The target is a VRR-NUC domain-containing protein from Pseudomonadota.

Target sequence: MLEKEIEKYLCDQIKKVGGTCEKFTSPNRRSVPDRLITLPFQPIFFVECKAPKKKPTEAQERDHQRRREMGVHVYVIDSKESVDTLLLYRLPVEGDYAH

Starting minibinder sequence: SFKKLLEKLKSVFRPDSLRESLRILREQFGGQFDEERFLRNIAFFYKNGVISKKQVNKFLREAKKISPKLLEMFEEALKEAEKTPVNQ

The predicted pose of the binder on its target:
């Protein structure tokens, strides 16, 4: 399965639940996460898409860690299972949204 | 409203393997993972008809093979979800 196919699957699933899945670029940095994700009633987060069993490069990992240290979530996906896991982990379950 | 979001959630795929999902949480989600939260989410989605009984039973069997502590955590999450009133 190609990285582009996994990225498409991610964005399709995000759209099904009313979210947005926007390509992220920065004019000042090359190793930024692939996608900026919004979900209803949730803080934004970033996703880095990789081909199966591939890991972020060292430059990507440094960028991810810098963002995480500032309280921003960055998740790595490399399969349909990782997309499904991410959604189950990040979708709302209880709290203010029940009102 | 949250009820409208729940209807949309029924249209997404669910993880097929608890073992693989826990590996992903641990290895790919930035070193900050919360297995208890993940199990509570599964229990919540089961209670709300998003995840089937068949799938929950599969996950319970996987949890039993992984560890007694994980099984206990999952069973507790399921019990807690059953106690939560749906009157909102």
């Amino acid at each position: 399965m190609l990285e582009k196919e996994i990225e498409k699957y991610l964005c399709d699933q995000i759209k099904k639940v009313g979210g947005t899945c926007e390509k992220f670029t920065s004019p000042n940095r090359r190793s930024v996460p692939d996608r900026l994700i919004t979900l209803p009633f949730q803080p934004i987060f970033f996703v880095e898409c990789k081909a199966p069993k591939k890991k972020p490069t060292e430059a990507q990992e440094r960028d991810h860690q810098r963002r995480r240290e500032m309280g921003v979530h960055v998740y790595v996906i490399d399969s349909k299972e990782s997309v499904d896991t991410l959604l189950l982990y990040r979708l709302p379950v209880e709290g203010d949204y029940a009102h | 409203s949250f009820k409208k979001l729940l209807e949309k959630l029924k249209s997404v795929f669910r993880p097929d393997s608890l073992r693989e999902s826990l590996r992903i949480l641990r290895e790919q989600f930035g070193g900050q993972f919360d297995e208890e939260r993940f199990l509570r989410n599964i229990a919540f989605f089961y209670k709300n008809g998003v995840i089937s009984k068949k799938q929950v039973n599969k996950f319970l069997r996987e949890a039993k093979k992984i560890s007694p502590k994980l099984l206990e955590m999952f069973e507790e999450a399921l019990k807690e979800a059953e106690k939560t009133p749906v009157n909102q």

All structures and effects on binding described here are computed predictions, not measurements.

## Design 1: F33L + Q88L

With F33L + Q88L, the predicted effect is strongly negative. Binder Phe33 only grazes target Tyr89, and leucine loses even that, while binder position 88 makes no lasting contact as either residue. So small a change in contacts does not explain the outcome. The starting sequence remains the best design so far.

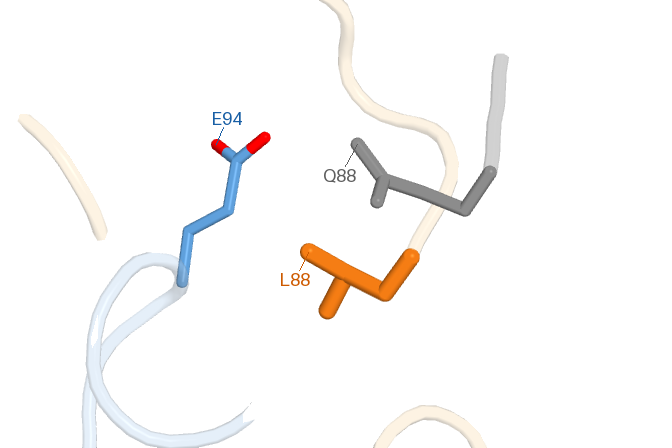
Q88L near target Glu94, with the old binder overlaid on the new pose, the old side chain gray, the new one orange and target residues blue. Dashes in these pictures mark polar contacts in a single prediction; the description keeps to bonds found in a majority of the models.

## Design 2: S1V + P15F

S1V + P15F is expected to reduce affinity greatly and is dropped. Binder position 1 stays off the target. In the binder's loop, Pro15 rests against target Asp84 and Leu88, whereas phenylalanine keeps only Leu88. The backbone hydrogen bonds from binder Asp16 and Ser17 to target Glu81 also disappear. Proline restricts backbone motion, so replacing it may reshape this loop.

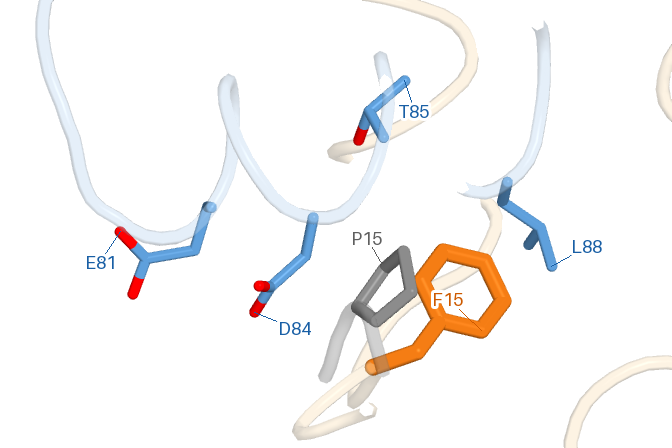
P15F with target Glu81, Asp84, Thr85 and Leu88.

## Design 3: K8D + S21N

The predicted effect of K8D + S21N is negative, and neither is kept. Binder Lys8 brushes target Lys16, Val17 and Gly18; aspartate brushes only Lys16, with no salt bridge despite their opposite charges. In the binder's second helix, Asn21 preserves serine's hydrogen bond to target Thr85 but loses the packing against it, which may contribute.

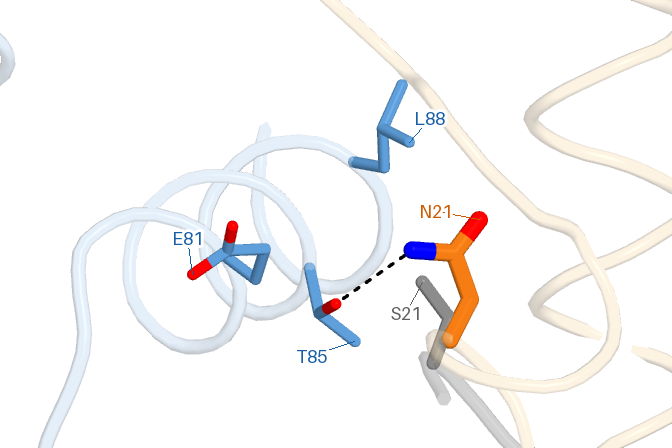
S21N with target Glu81, Thr85 and Leu88.

## Design 4: F29W + Q88T

A large reduction in affinity is expected from F29W + Q88T, so the starting design stands. Binder Phe29 lies against target Tyr75, Thr85, Leu86 and Tyr89. Tryptophan retains these and adds packing and a hydrogen bond at target Val76, but binder Gln28 loses its own packing and backbone pairing there. The larger ring may displace its neighbor. Binder Thr88 makes no stable contact.

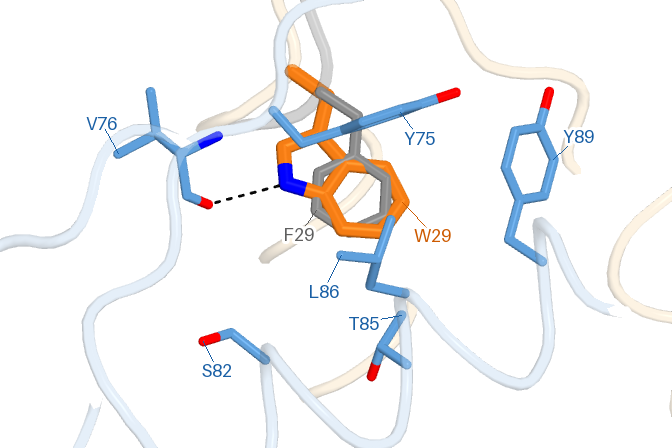
F29W with target Tyr75, Val76, Thr85, Leu86 and Tyr89.

## Design 5: S21H + Q28Y

S21H + Q28Y has a negative predicted effect and is set aside. Binder His21 keeps serine's contacts with target Thr85 and also reaches Leu88. Binder Gln28, in the second helix, pairs its backbone with target Val76 and uses its side chain to hydrogen-bond to the Val76 backbone and Asp78. Tyrosine adds packing on target Asp78 and Ser82 but gives up the side-chain bond to Val76, which the compact amide may be better shaped to make.

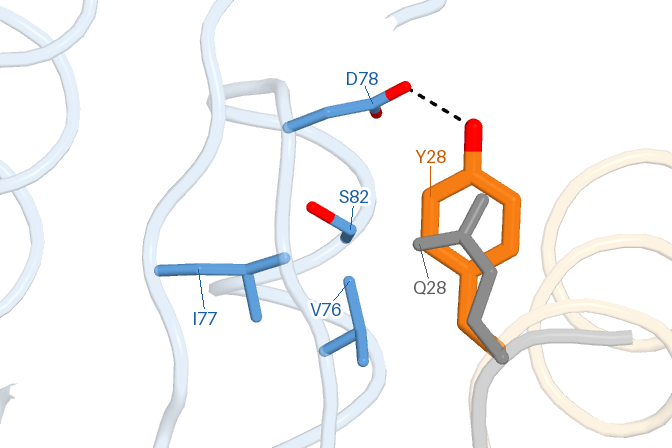
Q28Y with target Val76, Ile77, Asp78 and Ser82.

## Design 6: Q28A + F74L

For Q28A + F74L, predicted affinity falls sharply, and the pair is discarded. Binder Ala28 retains only the backbone pairing with target Val76. Both replacements of Gln28 thus sacrifice hydrogen bonding, suggesting that its amide matters. However, binder position 74, which has no lasting target contact before or after, could also contribute through the binder's fold.

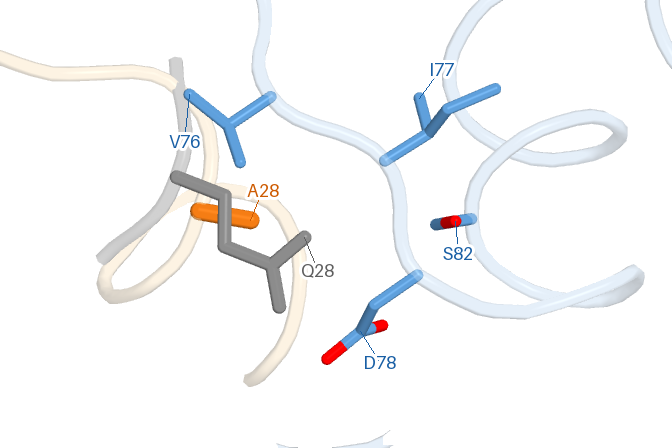
Q28A with target Val76, Ile77, Asp78 and Ser82.

## Design 7: I24V + Q88R

I24V + Q88R is expected to reduce affinity and is not carried forward. From the second helix, binder Ile24 spans target Glu81, Ser82 and Thr85; valine, a carbon shorter, misses Glu81. Binder Arg88 stays clear of the target. Every replacement of binder Gln88 has accompanied a decline, but always with another substitution, so its role is unresolved.

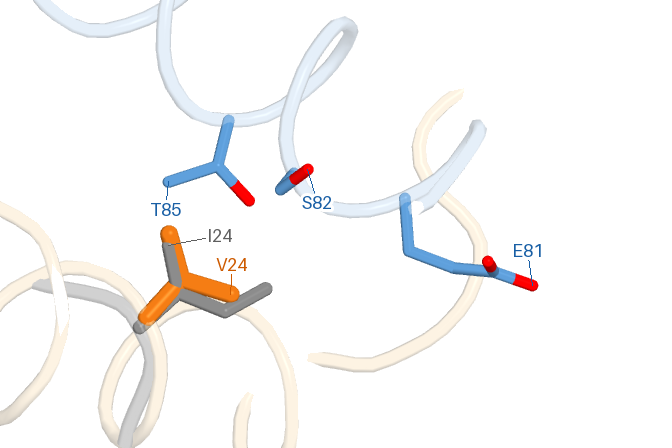
I24V with target Glu81, Ser82 and Thr85.

## Design 8: S21N + F38Y

The predicted effect is strongly negative for S21N + F38Y, and neither is retained. Binder Asn21 again bonds to target Thr85 without packing on it. In the third helix, binder Tyr38 touches target Thr85, Leu88 and Tyr89, just as phenylalanine does, but its hydroxyl finds no hydrogen-bond partner on the target. Burying an unpaired polar group may be costly, as may the new proximity of binder Asp16 to the like-charged target Glu81.

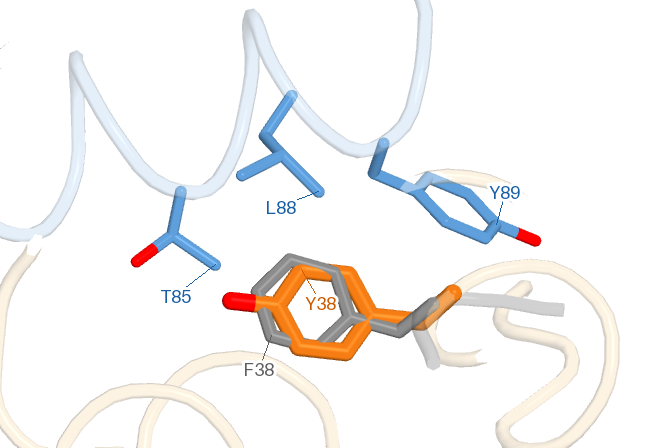
F38Y with target Thr85, Leu88 and Tyr89.

## Design 9: F13L + F38L

F13L + F38L is expected to enhance affinity, and this becomes the best design so far. In the loop after the binder's first helix, Phe13 contacts target Tyr9, whereas leucine settles against target Leu87, Leu88 and Leu91. Binder Leu38 keeps target Leu88 and Tyr89 but releases Thr85. Closer nonpolar packing on the target's leucines plausibly outweighs the lost backbone bonds from binder Asp16 and Ser17 to target Glu81, although neither substitution is tested alone.

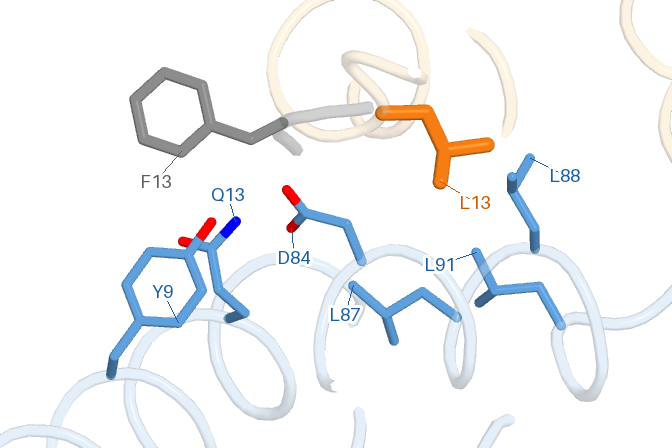
F13L with target Tyr9, Leu87, Leu88 and Leu91.

## Design 10: L9A + L25M

Adding L9A + L25M has a positive predicted effect, so the best design so far now carries these alongside Leu13 and Leu38. Binder Leu9 packs against target Val17 and Leu91, which alanine hardly reaches, yet binder Phe2 gains contacts with target Phe41, Pro92 and Val93. The smaller residue may let the first helix settle differently. In the second helix, flexible Met25 touches both target Thr85 and Tyr89, where leucine in design 9 touches only Tyr89. Either change could account for the gain.

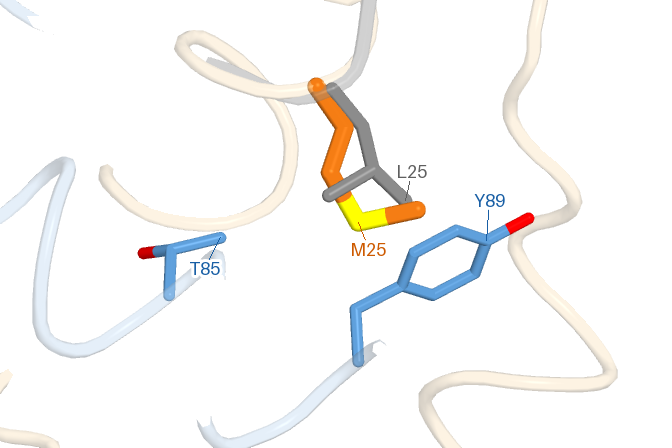
L25M with target Thr85 and Tyr89.

## Design 11: R14G + I51L

R14G + I51L leaves predicted affinity about the same, and design 10 stays in place. Both binder positions are in loops, 14 skimming target Asp84 and 51 skimming target Leu88, before and after. Binder Asp16 and Ser17 recover their backbone bonds to target Glu81 without evident benefit, suggesting that these bonds count for little.

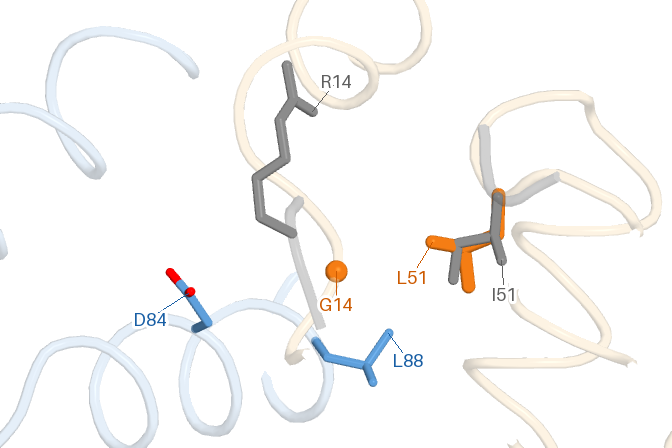
R14G and I51L with target Asp84 and Leu88.

## Design 12: Q32G + R37P

The predicted effect of Q32G + R37P is neutral, and the pair is not adopted. Binder Gln32 packs on target Arg68 and His73 and hydrogen-bonds to Arg68 and the backbones of Val72 and Val74; glycine loses all of this. Binder Pro37 gives up arginine's backbone bond and most of its contact with target Tyr89, but also removes a positive charge near target Arg90. That relief may offset the losses, though the contacts alone would suggest a decline.

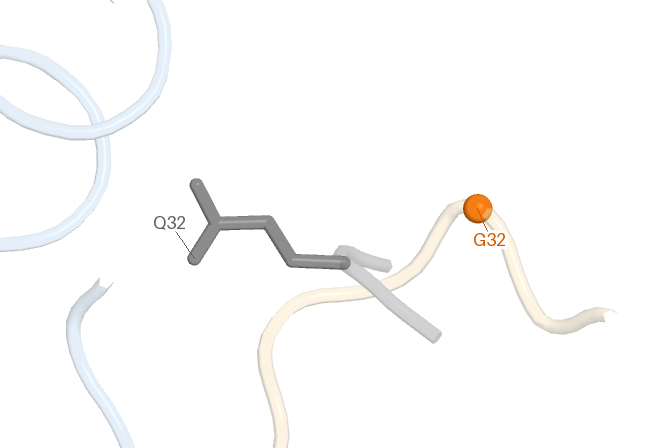
Q32G with the old binder overlaid on the new pose and no target residue near enough to draw.

## Design 13: L5M + S21H

Little change in affinity is expected from L5M + S21H, so neither is kept. In the first helix, binder Leu5 touches target Val17, Phe41 and Pro92, and methionine keeps only Pro92. Binder His21 again adds target Leu88 while holding Thr85. Its tolerance here suggests, without proving, that Q28Y is the larger problem in design 5.

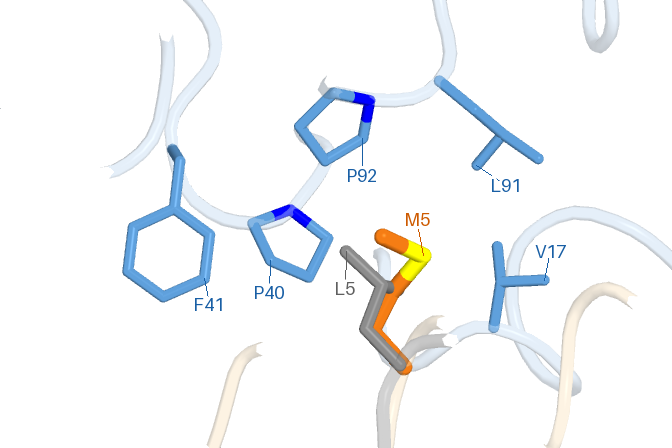
L5M with target Val17, Pro40, Phe41, Leu91 and Pro92.

## Design 14: F45N + V86A

With F45N + V86A, the predicted effect is negligible, and design 10 remains the reference. Binder Phe45, in the third helix, covers target Leu88, Leu91 and Val93, while polar asparagine only skims Leu88. Binder position 86 stays away from the target. Binder Phe2 also loses packing, and the contacts do not explain why these losses are tolerated.

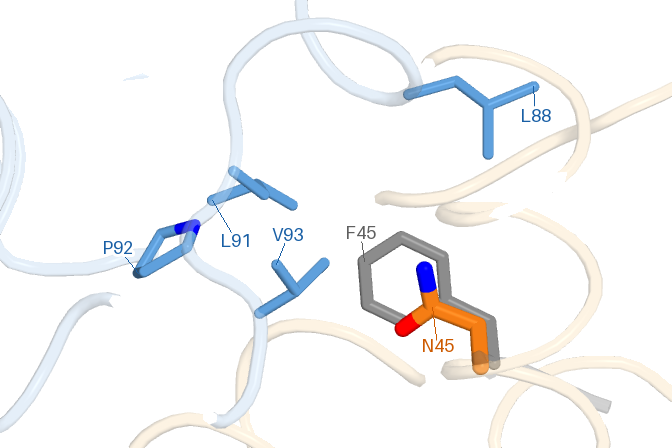
F45N with target Leu88, Leu91, Pro92 and Val93.

## Design 15: F2L + A9Y

F2L + A9Y is expected to leave affinity essentially unchanged and is passed over. Of the target residues touched by binder Phe2, leucine retains only Tyr97. Binder Tyr9 extends well beyond alanine, packing on target Val17, Leu91 and Pro92 and hydrogen-bonding to the Pro92 backbone and Tyr97. The gains and losses may cancel, so position 9 evidently need not be small.

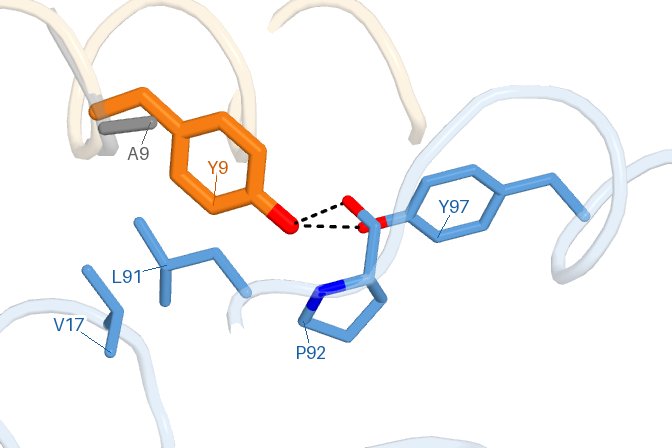
A9Y with target Val17, Leu91, Pro92 and Tyr97.

## Design 16: K8Y + S21H

For K8Y + S21H, the predicted effect is neutral, and neither is carried forward. Binder Tyr8 rests on target Val17, as lysine does in design 10. Binder His21 once more holds target Thr85 and reaches Leu88, while binder Phe2 and Leu5 lose some packing. Histidine appears to be an acceptable alternative to serine, with no demonstrated advantage.

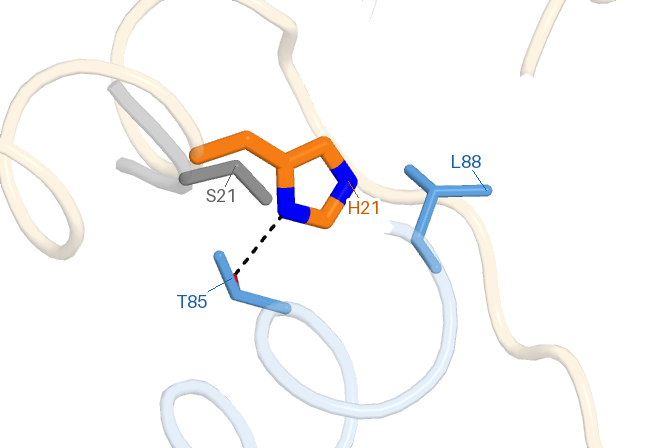
S21H with target Thr85 and Leu88.

## Design 17: L5Y + R37L

L5Y + R37L makes no appreciable difference to expected affinity and is not retained. Binder Tyr5 stays on target Pro92, trading leucine's contacts with Val17 and Phe41 for packing on Tyr97 and a bond to the Pro92 backbone. Binder Leu37 still packs on target Tyr89, shedding both arginine's hydrogen bond and its charge near target Arg90. These exchanges may balance out.

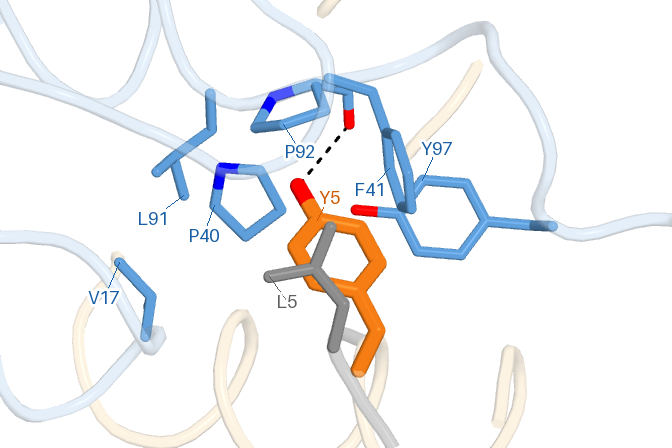
L5Y with target Val17, Phe41, Pro92 and Tyr97.

## What the predictions favor

The best design overall is design 10, with L9A + F13L + L25M + F38L. Its interface is confidently modelled, and it is expected to bind more tightly than the start.

Final sequence: SFKKLLEKAKSVLRPDSLRESLRIMREQFGGQFDEERLLRNIAFFYKNGVISKKQVNKFLREAKKISPKLLEMFEEALKEAEKTPVNQ

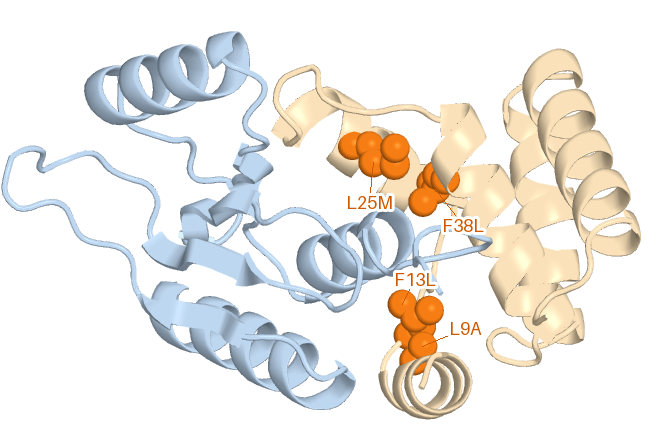
The final complex, with the target pale blue, the binder pale orange and side chains that differ from the start as orange spheres.

The predictions favor nonpolar side chains along the target helix running through Thr85, Leu87, Leu88 and Tyr89, and on the adjoining Leu91. Binder Leu13, Ile24, Met25, Phe29 and Leu38 provide this cover, supported by Ile42. Among them, leucine and methionine feature in the predicted gains, whereas tryptophan at 29, tyrosine at 38 and the shorter valine at 24 accompany losses.

Polar contacts complete the interface. Binder Gln28 bonds to target Val76 and Asp78, and binder Asn41 to the backbone of target Leu88 and Tyr89. Binder position 21 is best served by serine or histidine, which both bond to and pack on target Thr85.

The binder's first helix, against target Val17, Phe41 and Pro92, accepts varied side chains, as do binder positions 32, 37 and 45, and extra contacts do not reliably raise predicted affinity. The predictions argue for avoiding asparagine at binder position 21 and for caution in replacing Pro15, Gln28, Phe33 or Gln88. Because every substitution is tried with a partner, each of these preferences remains an inference.